# Minibinder design against an archaeal sterol carrier protein

Target, a sterol carrier protein from Archaea: MVNFPSDEWIHIFKEELNKNKTYEDVAKDWEGDFLFVITPDEGLKDEVVFYIDLWHGKCRDAYLVKGEKQAKFVFKGPFSNWKKVILKELDPIRGLIRGLFTVDGDSRVILDQAKAAQELVNTASTIPVVF

Starting binder: SKKKREFSKEEEEENQEIFNEAQKEFMEYMRERWRKRGGGKNPDPFADYTKEEDDEAFELFLEFYEEKRRERA

Every structure and every effect on binding described here came from computation, not from experiment.

## The N-terminal loop and the aromatic face of helix 2

The first design made three swaps in the binder: K4N, W34H and F58Y. Lys4 and Trp34 had no steady target contact, while Phe58 in helix 2 lay against target Ile93 and Arg94. It came out ahead in the prediction and became the working design. Asn4 hydrogen-bonded to the backbone of target Asp29 and Glu31 and touched Trp30, Tyr58 met target Arg94 and Ile97, and His34 made no contact. Anchoring the loop may have helped, though no swap was tested alone.

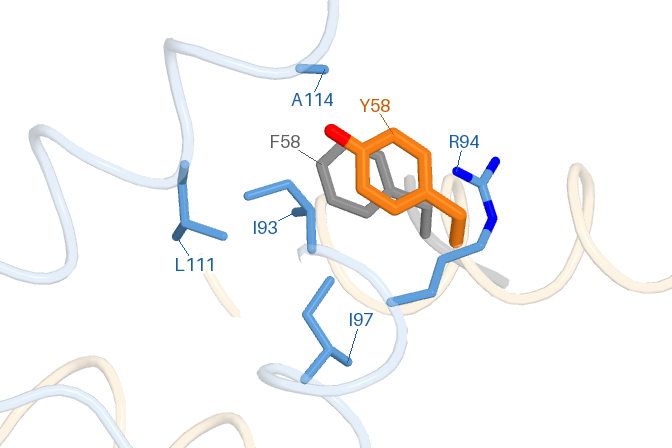
F58Y near target Ile93, Arg94 and Ile97, with the old side chain gray, the new one orange and target residues blue. Here and below, any dashes link polar atoms that lie close in one sampled model; some don't hold up in repeat predictions, and the text doesn't count them.

Next came S1R, E6G and F61H. In the binder's loop, Ser1 grazed target Asp29 and Glu6 sat near the like-charged target Glu31; in helix 2, Phe61 covered target Ile97 and Leu111. The prediction put this design far behind. Arg1 brushed target Asp112, Gly6 touched nothing, and His61 kept both partners. A polar ring may suit those greasy residues poorly, or glycine may have loosened the loop.

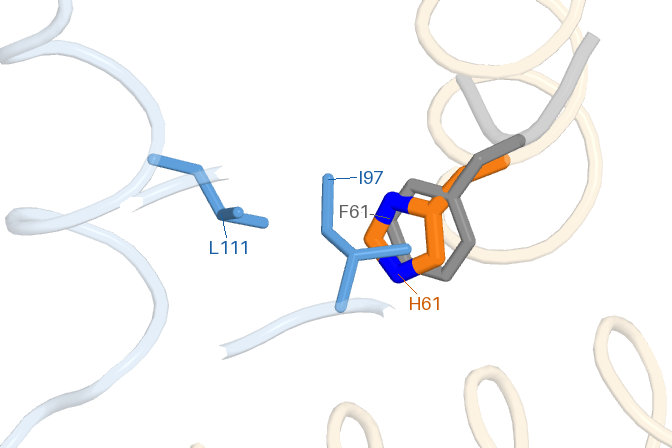
F61H beside target Ile97 and Leu111.

F61V changed only that ring over target Ile97 and Leu111. It too came out far behind. Val61 reached just Ile97, and the binder's loop lost contacts with target Glu31 and Val109. The site probably needs a larger nonpolar side chain.

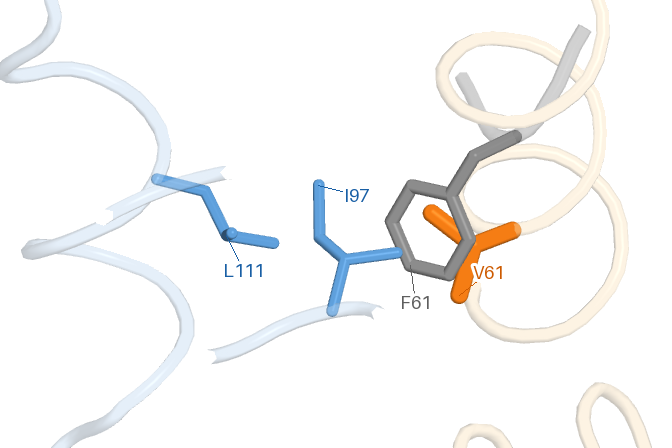
F61V beside target Ile97 and Leu111.

## Helix 1 and the target's exposed backbone

Q23D was paired with Y65E. Binder Gln23 had hydrogen-bonded to the backbone of target Leu96 and Ile97, and binder Tyr65 had rested on target Arg108 and Leu111. The pair fell far behind in the prediction. Asp23 touched Ile97 without either bond, perhaps being too short and lacking an amide donor. Glu65 traded the ring's packing for a salt bridge to Arg108.

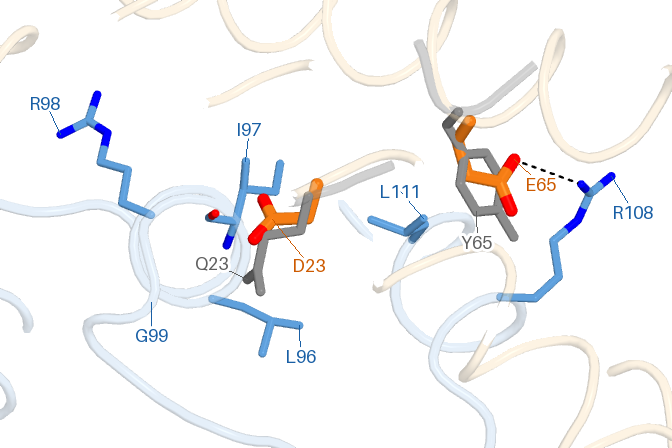
Q23D and Y65E with target Leu96, Ile97, Arg108 and Leu111.

Q16T and F19H altered helix 1, where Gln16 had hydrogen-bonded to target Val103 and Ser107, and Phe19 had contacted target Leu96, Ser107 and Leu111. This design came out about level and was not kept. Thr16 bonded to the backbone of target Gly105, while His19 touched Leu96 and Val103 and bonded to Ser107. The new polar contacts may have offset those lost.

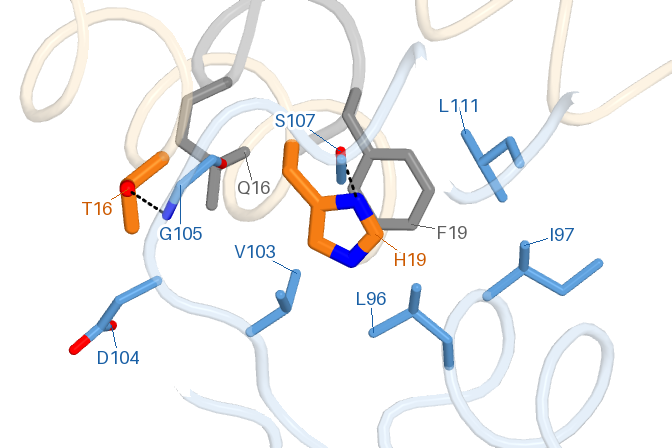
Q16T and F19H among target Leu96, Val103, Gly105 and Ser107.

Another design combined K2R with Q23D. Binder Lys2 had a backbone hydrogen bond to target Asp29, and Gln23 had its bonds to target Leu96 and Ile97. The result was far behind the working design. Arg2 only skimmed Asp29, and Asp23 again lost both bonds, which cast suspicion on Q23D without isolating it.

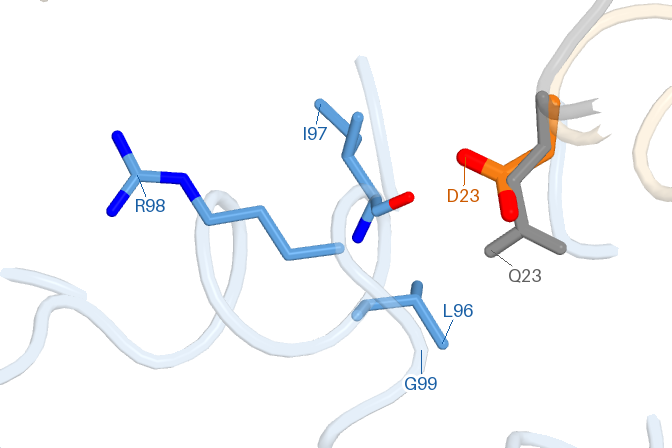
Q23D beside target Leu96 through Gly99.

R5E and E12Y each replaced a binder residue lying near a like charge: Arg5 near target Arg108, and Glu12 against target Gly105 and Asp106. In the prediction they came out behind. Glu5 scarcely reached target Lys72, and Tyr12 only grazed Asp106. Lost packing may have outweighed any relief from repulsion.

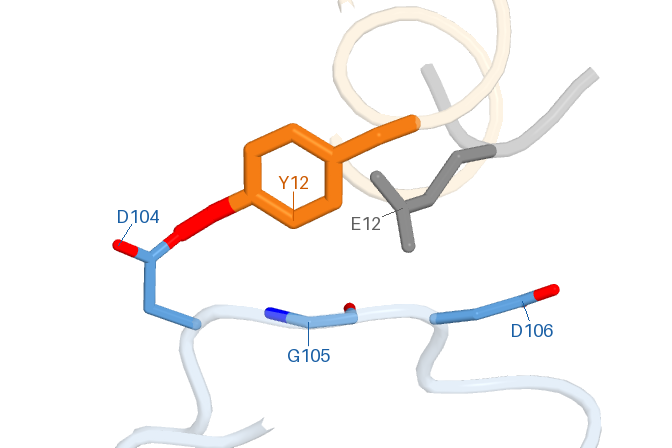
E12Y near target Asp104, Gly105 and Asp106.

## The two helices and their outer positions

L60I changed a helix 2 residue with no steady target contact. It came out ahead and was carried into the working design. Ile60 made no contact either, and neighboring Phe61 lost touch with target Leu111, so the contacts did not explain the gain.

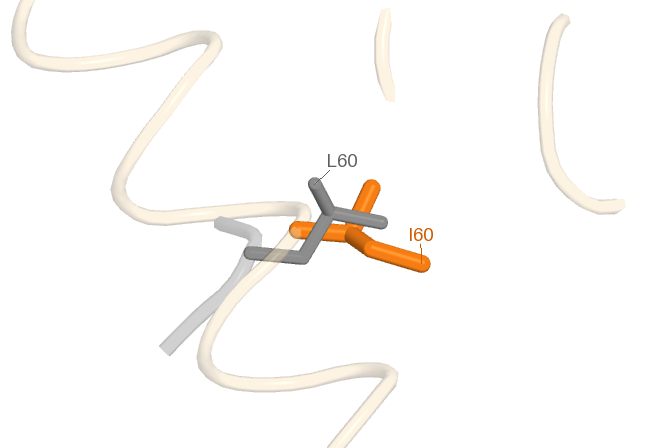
L60I, with no target residue close enough to draw.

Q16E put a charge where binder Gln16 now bonded to the backbone of target Val103, Gly105 and Ser107, and to the Ser107 side chain. This single swap landed far behind in the prediction. Glu16 kept only the Gly105 bond. Neutral threonine had been tolerated with that same bond, albeit alongside His19, so the likely problem was a negative charge facing backbone carbonyls near target Asp106.

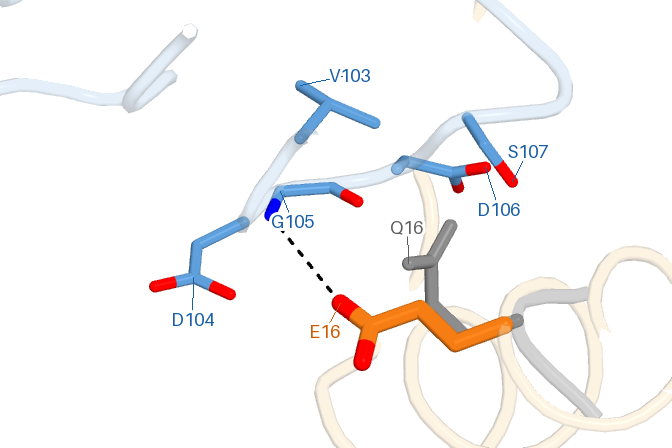
Q16E along target Val103 through Ser107.

M27E and D55Q replaced binder Met27, which leaned on target Arg98, and binder Asp55, which formed a salt bridge with target Arg94. The design came out far behind. Each new residue made only glancing contact with its arginine. Losing the nonpolar packing, the charge pair or both probably mattered, and Glu27 formed no salt bridge in return.

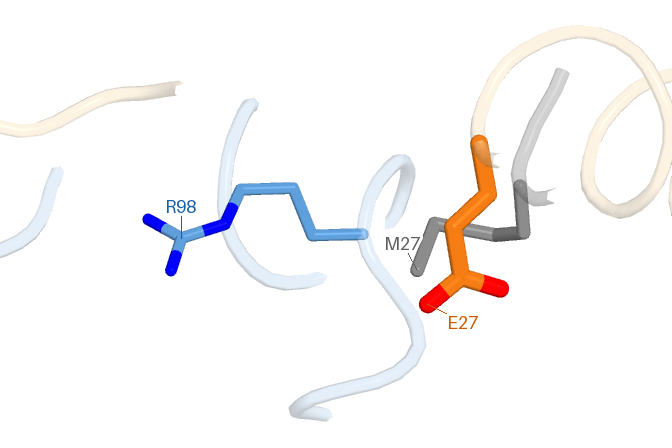
M27E beside target Arg98.

D55E and F61E changed two helix 2 residues, one paired with target Arg94 and the other touching target Ile97. The prediction left them far behind. No reliable pose emerged, so new contacts could not be read, but a charge at the nonpolar site of binder position 61 was a plausible cause.

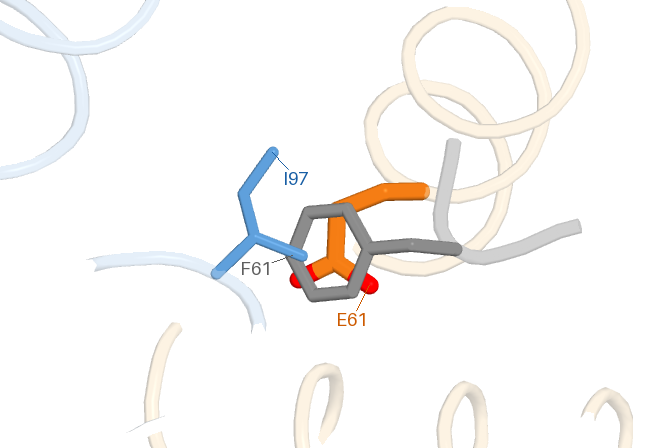
F61E with target Ile97.

## The loop and the length of helix 1

R5G removed the binder's loop arginine near target Arg108. It came out behind. Gly5 had no steady contact, although binder Asn4 gained one with target Phe73. The contacts offered no clear reason; with both replacements of Arg5 found in trailing designs, it may help shape the loop.

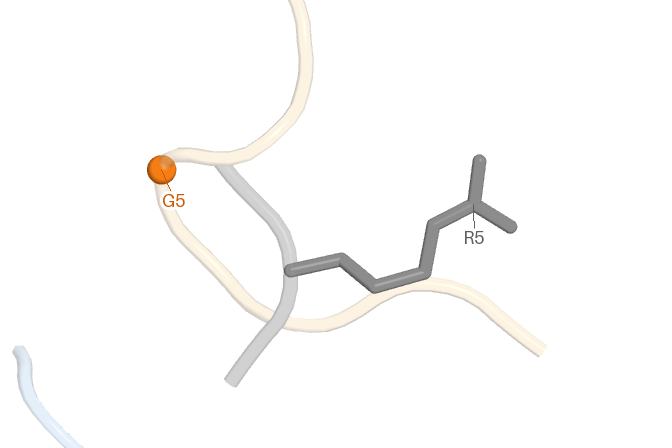
R5G, with the old binder laid onto the new pose and no target residue close enough to draw.

N4Y and F7N also lay in the loop, where Asn4 held target Asp29 through Glu31 and Phe7 sat on target Asp106, Arg108 and Val109. Together they finished far behind in the prediction. Tyr4 merely brushed Glu31, and Asn7 offered a hydrogen bond to Asp106 in place of the ring's packing. Both loop anchors appeared weakened.

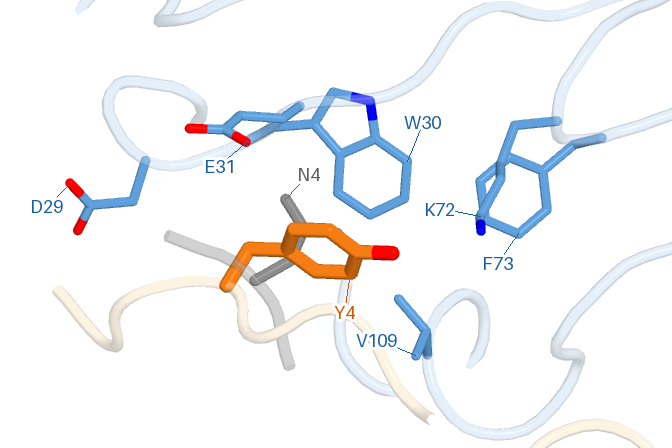
N4Y near target Asp29, Trp30 and Glu31.

In helix 1, E11V and Q23N replaced Glu11, which grazed target Asp106, and Gln23, which bonded to target Leu96 and Ile97. This design came out far behind as well. Val11 had no contact, Asn23 retained only the Ile97 bond, and binder Asn4 lost part of its hold. The shorter amide may not reach both backbone groups.

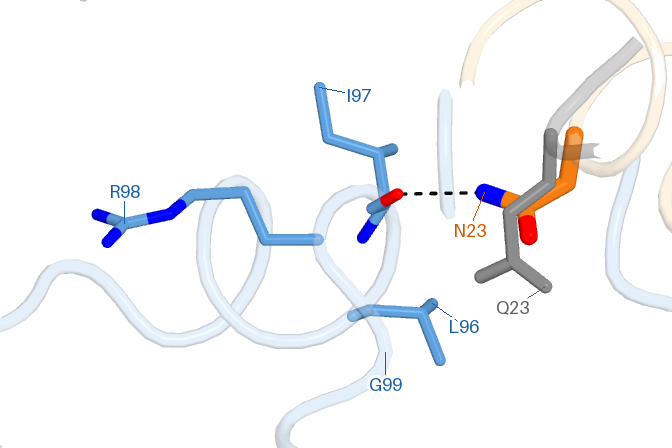
Q23N beside target Leu96 through Gly99.

S1D, K2T and E11F changed binder residues with only light contacts: Ser1 with target Asp29, Lys2 with target Asp29 and His56, and Glu11 with target Asp106. The prediction placed the trio far behind. None of the new residues held a contact, and binder Asn4 let go of target Trp30 and Glu31. A more negative N-terminus may suit this acidic patch poorly.

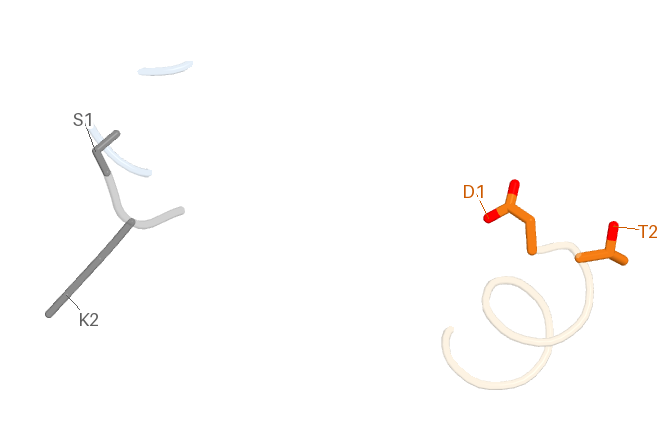
S1D and K2T, with the old binder laid onto the new pose and no target residue close enough to draw.

F7Y came with F64I. Binder Phe7 lay across target Asp106, Arg108 and Val109, while Phe64 in helix 2 had no steady contact. The pair came out ahead and joined the working design. Tyr7 preserved the packing and added a hydrogen bond to Arg108, and Ile64 stayed off the target. The added bond was a plausible reason, though Ile64 could also have contributed.

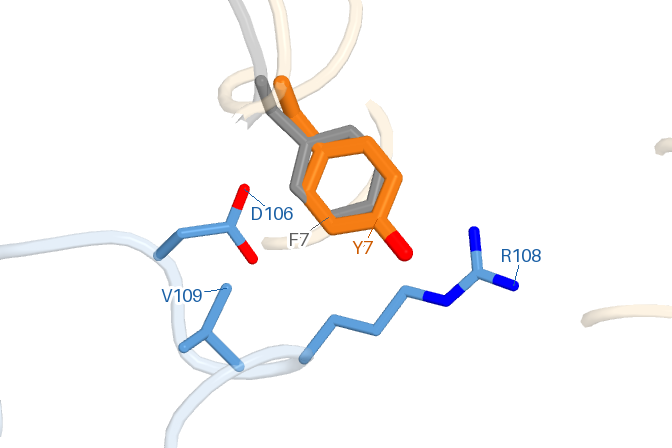
F7Y against target Asp106, Arg108 and Val109.

E12Y, Q16S and F19W ran along helix 1. Glu12 had touched target Gly105 and Asp106, Gln16 had bonded to target Ser107, and Phe19 had nestled among target Leu96, Ile97, Ser107 and Leu111. The design fell far behind in the prediction. The pose shifted, with Tyr12 keeping only Gly105, Ser16 losing contact and Trp19 retaining the old partners. The bulkier rings may have displaced the helix.

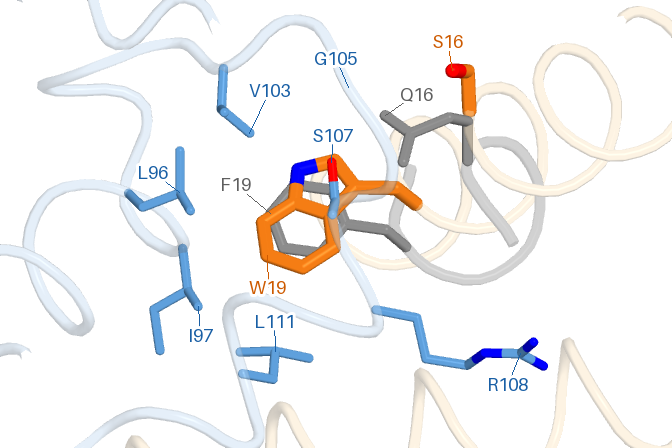
Q16S and F19W among target Leu96, Ile97, Ser107 and Leu111.

E6K reversed the charge of binder Glu6, by then in a salt bridge with target Lys72. It came out about even and was not adopted. Lys6 had no steady contact, suggesting that this bridge contributed little.

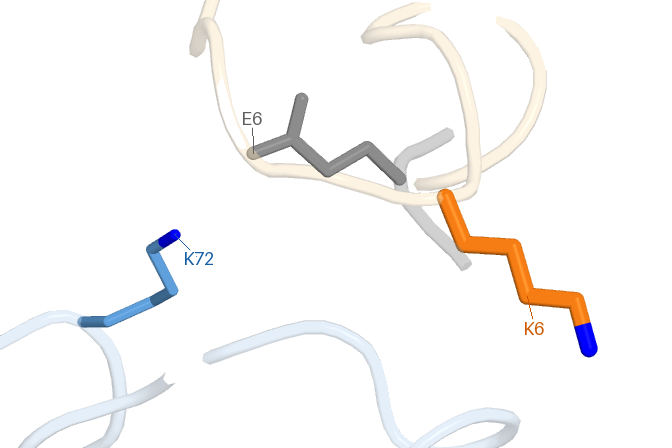
E6K near target Lys72.

N15A and F26N replaced binder Asn15, which bonded to target Asp106 and touched Arg108, and binder Phe26, which rested on target Ile97. The prediction put them far behind. The complex could not be modelled with confidence; removing polar and nonpolar supports from helix 1 together may have been the cause.

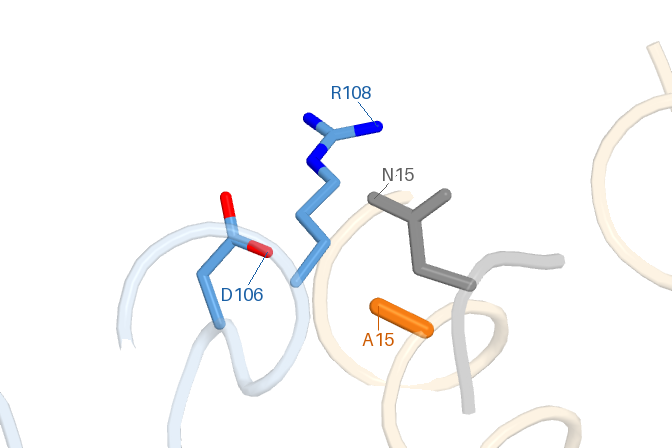
N15A with target Asp106 and Arg108.

## The whole interface

The best design carried K4N, F7Y, W34H, F58Y, L60I and F64I. It came out far ahead of the start in the prediction, with a confidently modelled interface.

Its sequence: SKKNREYSKEEEEENQEIFNEAQKEFMEYMRERHRKRGGGKNPDPFADYTKEEDDEAYEIFLEIYEEKRRERA

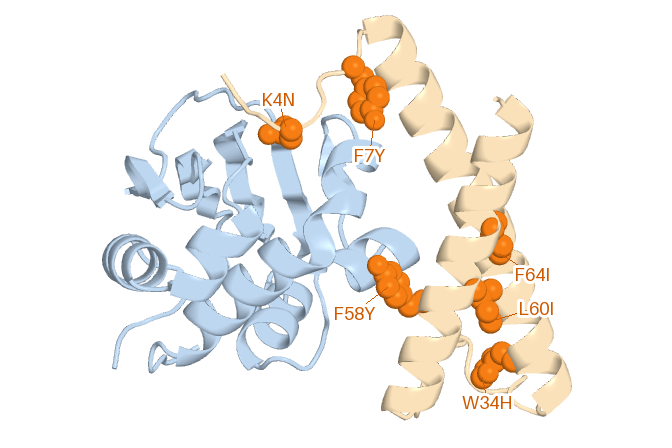
The final complex, with the target pale blue, the binder pale orange and side chains that differ from the start as orange spheres.

The predictions favored a binder that covered target Leu96, Ile97 and Leu111 with rings, here Phe19, Phe26, Tyr58, Phe61 and Tyr65. The evidence was clearest for a large nonpolar residue at binder position 61, whereas position 19 tolerated histidine alongside Thr16. Beside this patch, target Arg94 and Arg98 were met by the binder's acidic Asp54 and Asp55 and nonpolar Met27 and Phe46.

Against the target's exposed backbone, the predictions favored neutral amides: binder Asn4, Gln16 and Gln23. Around target Asp106 and Arg108, they favored keeping binder Asn15 and an aromatic residue at position 7. The clearest things to avoid in the binder were a negative charge at 16, a small side chain at 61 and glycine at 5. Polar residues at 61, a shorter side chain at 23 and a more acidic N-terminus also looked unfavorable, though each was tested only with other swaps.